# A nanobody against a flavodoxin-like domain

The starting design is a nanobody of 119 residues, modelled against a flavodoxin-like domain-containing protein from Actinomycetes. It sits across a short helical stretch of the target and the acidic loop that follows. All structures and binding effects described here come from computation, and none has been measured at the bench.

Target sequence: MDRPDPAPDQARDRGPGARALVAHESMFGNTRLVADAVARGLERAGVSTDVVDVAEAGAVGPTVPDYDVLVVGAPTHAFSLSRASSRAQAIEQGAPLDHEERGMREWLAEVPEPPPGAHHAATFDTRVTKVRHLPGSAAVKAARILRRHHYLVEDAPRSFYVEDLQGPLVAGEVHRAEEWGAELGAAQVARGRSPRA

Starting nanobody: QVQLQESGGGLVQAGGSLRLSCAASGIIISEHHMAWYRQTPGKQRERIAIITTKGRTQYVDSVKGRFTISRDDAKNTMYLQMNSLIPEDTAVYYCNLRLYIDGDLVKFWGRGTQVTVSS

Residues are numbered sequentially along each chain, without an antibody numbering scheme. From CDR1, His33 rests on the target's Ala88 and hydrogen bonds to its Glu92 and Glu100. CDR2 surrounds that same Glu92 and extends to the target's Leu97 and Asp98. In CDR3, Tyr100 lies along the helix, while Arg98, Asp104 and Lys107 form salt bridges with the target.

Each mutant is compared with the parent sequence, meaning the best design up to that point.

## CDR2 and the turn of CDR3

Introduce T53V and D102N, and what you get is no real shift in predicted binding. In CDR2, Thr53 hydrogen bonds to the target's Glu92 through both backbone and side chain. Valine has a similar shape but no hydroxyl, and keeps only the backbone bond. Residue 102, in CDR3, merely grazes the target's Arg83 as either aspartate or asparagine. The hydroxyl appears dispensable in this setting, and the parent sequence stays as it is.

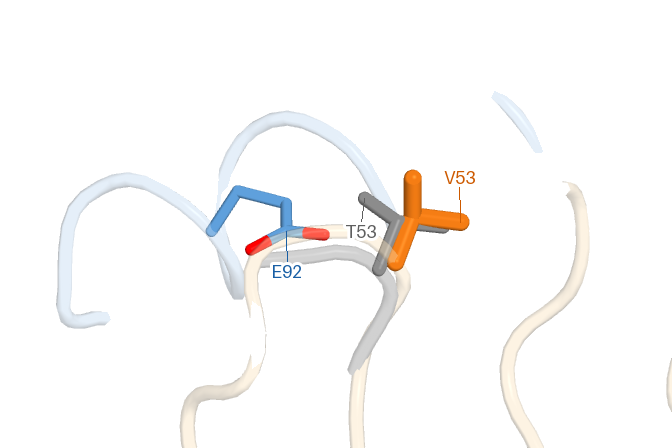
T53V beside the target's Glu92, with the old side chain in gray, the new one in orange and target residues in blue. The close-ups each come from a single predicted structure, whose polar contacts are dashed; the discussion ignores those that don't recur across predictions.

Against the target, the mutant carrying T57A, L99R and D102N is predicted to perform better than the parent sequence. Residue 57 of CDR2 only brushes the target's Leu97 before and after, residue 99 of CDR3 has no lasting contact, and residue 102 still skims Arg83. Elsewhere, the binder's His33 now reaches the target's Ile91 and Thr53 settles against Glu92, although Thr52 loses its hydrogen bond to that glutamate and Lys54 its packing. These contacts do not explain the gain or single out one change. All three are carried forward.

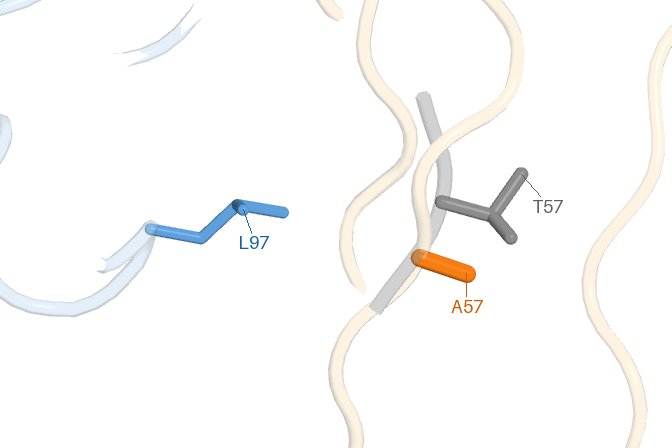
T57A next to the target's Leu97.

## CDR1 on the target helix

The modelled interaction with the target benefits from H33F. Histidine packs against the target's Ala88 and Ile91 and hydrogen bonds to Glu92 and Glu100. Phenylalanine gives up those bonds and lies against Ala88, Ile91 and Glu92. Meanwhile the binder's framework residue Arg47 gains a salt bridge to Glu100, and Arg98 packs against the same glutamate.

A plausible reading is that a nonpolar ring suits this largely nonpolar patch, while arginines look after the nearby charge. The gain comes even though the binder's Asp104 now lies near the like charge of the target's Glu106. Phe33 joins the parent sequence.

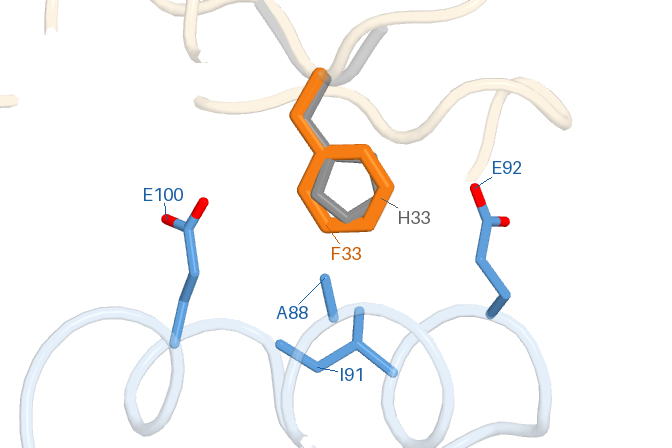
H33F among the target's Ala88, Ile91, Glu92 and Glu100.

Combine F33L with L105F, and the result is a steep decline in predicted binding. Leu33 retains only the target's Ala88, losing Ile91 and Glu92. In CDR3, Phe105 adds the target's Ala84 to the Glu101 contact that leucine already makes. The binder's Asp104 loses its salt bridge to Arg83, and CDR2 contacts rearrange. Thinner cover of the helix and extra bulk in CDR3 could each contribute, and this mutant cannot separate them.

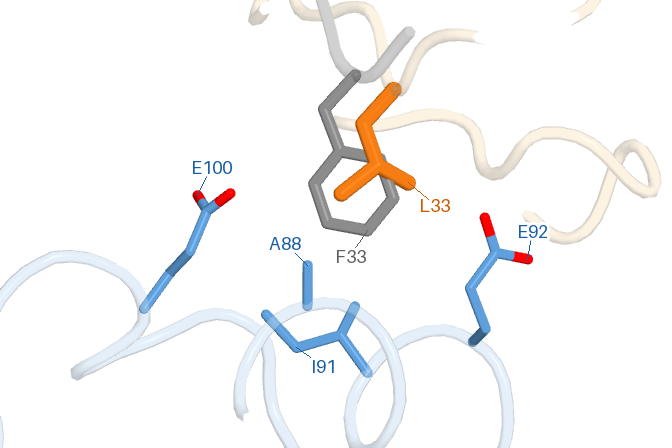
F33L with the target's Ala88, Ile91, Glu92 and Glu100.

## CDR3 and CDR2 along the acidic loop

The R98Y mutant is expected to perform far worse than the parent sequence. The binder's Arg98 forms salt bridges with both Glu100 and Glu101 of the target. Tyrosine packs against both and hydrogen bonds to them, but it brings no charge, and the binder's Tyr100 also loses its hydrogen bond to Glu100. The inference is that two adjacent carboxylates need a positive partner, for which neutral hydrogen bonds are a poor substitute.

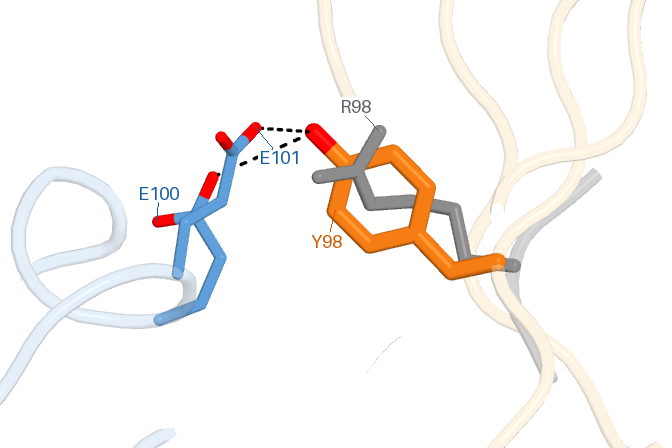
R98Y facing the target's Glu100 and Glu101.

With Q58L and N102G, the computed interaction suffers. Gln58 in CDR2 packs on the target's Leu97 and hydrogen bonds to the backbone of Asp98, whereas leucine keeps only the packing. Gly102 remains at the fringe of Arg83, and the binder's Thr52 trades contact with Leu97 for contact with Glu92. The cost could lie in this rearrangement or in a more flexible CDR3 turn, and the contacts do not settle which.

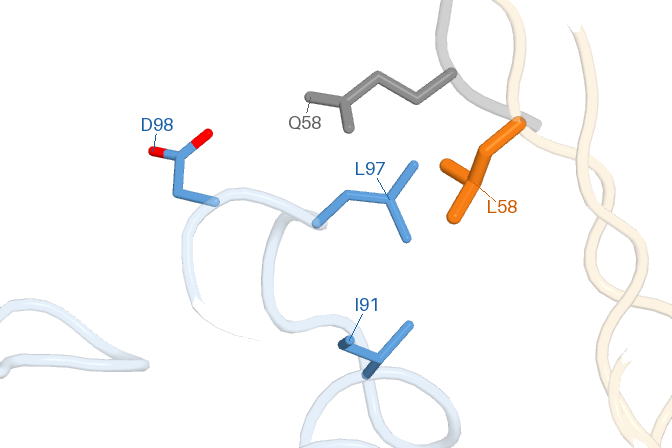
Q58L near the target's Ile91, Leu97 and Asp98.

Introduce K54A and Q58H, both in CDR2, and predicted binding declines. Lys54 hardly meets the target's Glu92 in the parent sequence, while Ala54 makes a backbone hydrogen bond to it. His58 stays on Leu97 but has no bond to Asp98. The binder's Arg56 lets go of the target's Gly94 and Ala95 and bonds to the backbone of Glu92. That displacement may matter, as may removing a lysine near an acidic surface.

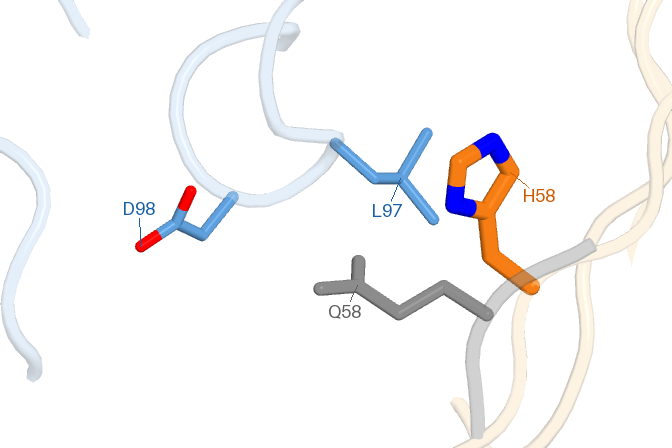
Q58H beside the target's Leu97 and Asp98.

Against the target, the mutant with A57L and R98A is computed to perform far worse than the parent sequence. No reliable binding pose emerges, so its contacts cannot be read. Ala57 is peripheral in the parent sequence, whereas Arg98 bridges the target's Glu100 and Glu101. Given R98Y, loss of that charge is the likelier cause, though Leu57 is not tested alone.

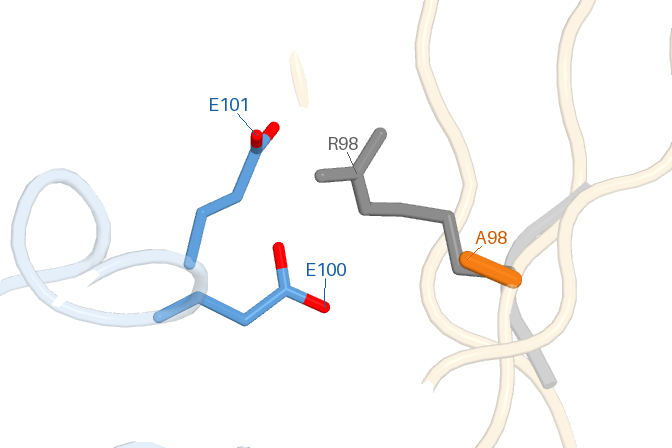
R98A, with the mutant laid onto the parent's pose, beside the target's Glu100 and Glu101.

## The helix face and its edges

The predicted interaction suffers badly when F33M, A57G and Y100V are made together. Met33 touches the target's Ala88 and Glu92 but misses Ile91, and Gly57 has no persistent contact. The binder's Tyr100 spans the target's Ala84, Ser85, Ala88 and Glu100 and hydrogen bonds to the last of these. Valine reaches only Ser85. Arg56 of the binder again releases Gly94 and Ala95. Removing both rings probably leaves the helix poorly covered, but the cost cannot be divided among the changes.

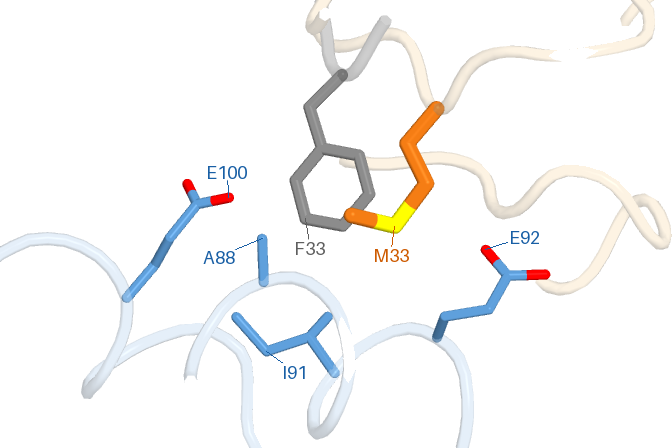
F33M against the target's Ala88, Ile91, Glu92 and Glu100.

Bring in F33I, R56K and Y100R, and what you get is a sharp fall in expected binding. The model finds no dependable pose. Both rings on the helix are replaced, and lysine lacks the forked guanidinium group with which Arg56 can reach the backbone of the target's Ile91 and Ala95. Any of these losses might be responsible. A positive charge at binder position 100 does not rescue the combination, despite the acidic surroundings.

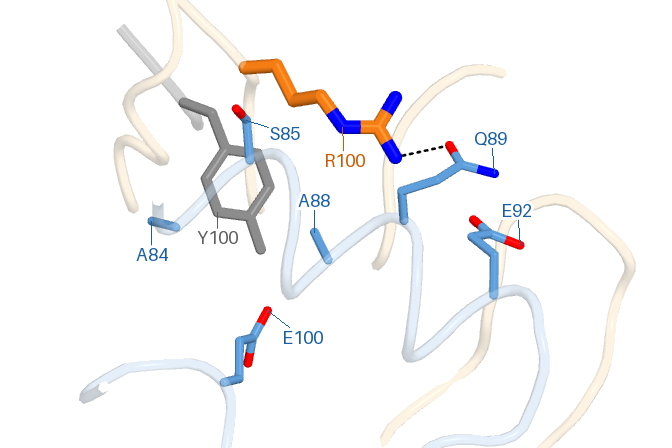
Y100R with the target's Ala84, Ser85, Ala88, Gln89, Glu92 and Glu100.

The single mutant L105F is predicted to perform far worse than the parent sequence. Leu105 rests on the target's Glu101, and phenylalanine touches Ala84 and Glu100 as well, while the binder's Thr52 loses Leu97. The wider contact does not itself explain the decline, although a rigid ring may crowd the charged groups around the two glutamates. L105F could therefore account for the earlier result with F33L, leaving the effect of Leu33 uncertain.

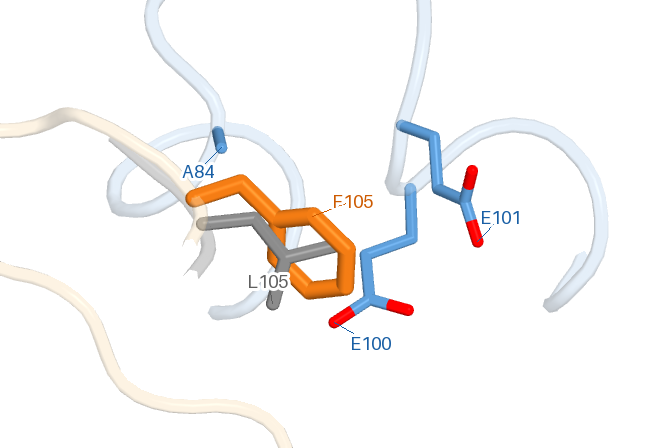
L105F among the target's Ala84, Glu100 and Glu101.

## CDR2 beside the target's Leu97

In the model, the interaction benefits from A57I together with Q58G. Ile57 only brushes the target's Leu97, as alanine does. Gly58 gives up the bond to Asp98 and most of the contact with Leu97. Other binder residues move in: Arg56 packs on Leu97, Arg47 hydrogen bonds to its backbone, and Lys54 makes a backbone bond to Glu92. Thr52 leaves Leu97, and Arg47 loses a salt bridge to Glu101.

Removing the side chain at 58 may make room for the arginines, which leucine and histidine would not do. The Asp98 bond is evidently not essential, so its loss alone is a weak explanation for those earlier mutants. Neither new change is isolated, and both enter the parent sequence.

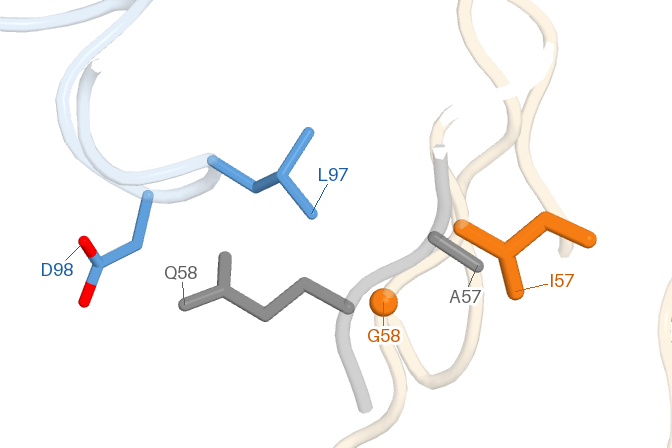
Q58G and A57I beside the target's Leu97 and Asp98.

## CDR3 and CDR1 across the helix

Introduce Y100E and N102D, and predicted binding drops steeply. The new glutamate touches only the target's Ser85, giving up tyrosine's broad cover and its hydrogen bond. Asp102 makes no sustained contact. The binder's Arg47 loses its salt bridge to the target's Glu100, and Arg98 no longer packs there. Lost packing and added negative charge near an acidic loop are both likely causes.

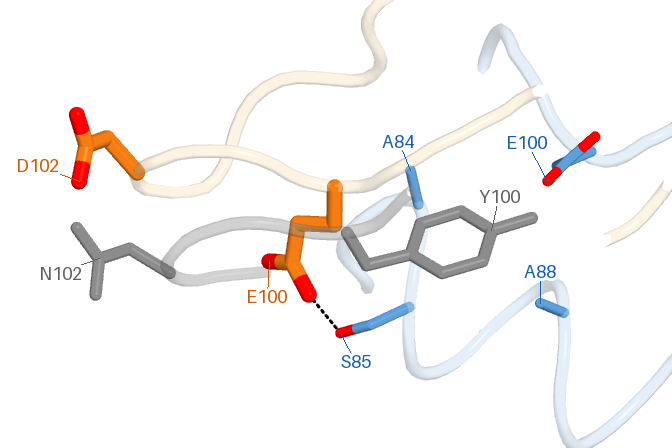
Y100E and N102D with the target's Ala84, Ser85, Ala88 and Glu100.

Against the target, the mutant with F33Q and L105F is expected to perform far worse than the parent sequence. It has no trustworthy pose. Glutamine puts a flexible polar group where a ring covered the target's Ala88 and Ile91, which may be unfavorable. However, L105F is already very costly alone, so little can be concluded about Gln33.

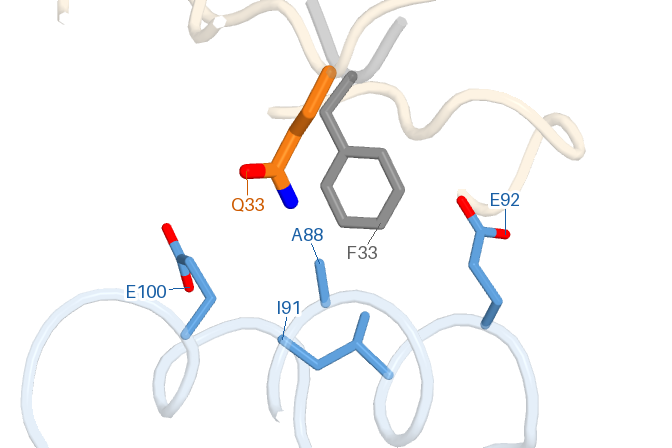
F33Q near the target's Ala88, Ile91, Glu92 and Glu100.

The computed interaction suffers heavily with F33Y, Y100E and N102D. Here too, no pose is secure enough to interpret. Tyrosine keeps the ring at position 33 and adds a hydroxyl, but it accompanies two CDR3 changes that already carry a large penalty. It does not rescue them, and its own effect remains unknown.

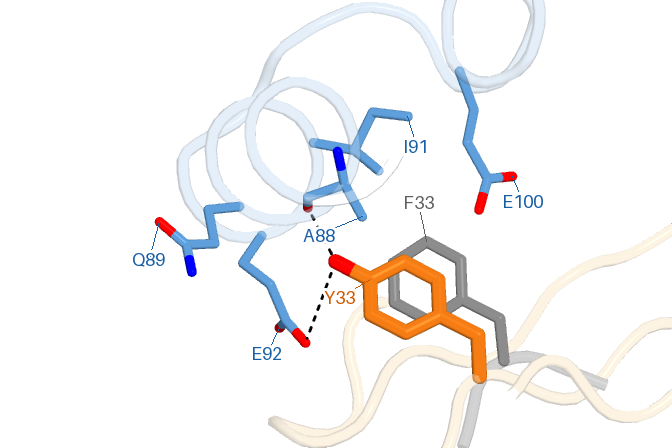
F33Y with the target's Ala88, Gln89, Ile91, Glu92 and Glu100.

## What the target asks of a binder

The best design overall carries H33F, T57I, Q58G, L99R and D102N relative to the start. It is predicted to bind far better than the starting nanobody, and its interface is modelled with confidence.

Final nanobody: QVQLQESGGGLVQAGGSLRLSCAASGIIISEHFMAWYRQTPGKQRERIAIITTKGRIGYVDSVKGRFTISRDDAKNTMYLQMNSLIPEDTAVYYCNLRRYINGDLVKFWGRGTQVTVSS

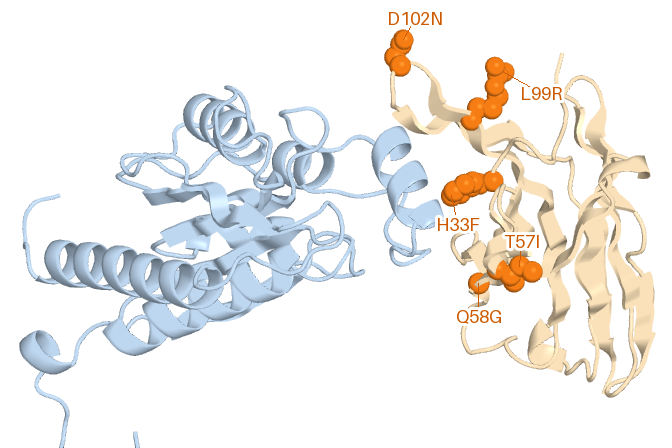
The final complex, with the target in pale blue, the binder in pale orange and side chains that differ from the start as orange spheres.

On the helix, the predictions favor two aromatic side chains from the binder: Phe33 over the target's Ala88, Ile91 and Glu92, and Tyr100 over Ala84, Ser85 and Ala88. Phenylalanine's advantage over histidine is shown directly, while the case for Tyr100 rests on combined changes.

At the target's Glu100 and Glu101, they favor positive charge, most clearly Arg98, supported by Arg47 and Lys107, with leucine alongside at 105. The binder's Gly103 pairs with the backbone of Ala84 and Ser85, and Asp104 with Arg83, though neither binder residue is varied.

In CDR2, residues 52 to 54 hold the target's Glu92, Arg56 bonds to the backbone of Ile91 and Ala95, and Ile50 and Arg56 cover Leu97. The favored pair beside them is Ile57 with Gly58.

The predictions argue against neutralizing Arg98, placing phenylalanine at 105, stripping the rings from the helix face, or making positions 100 and 102 acidic together.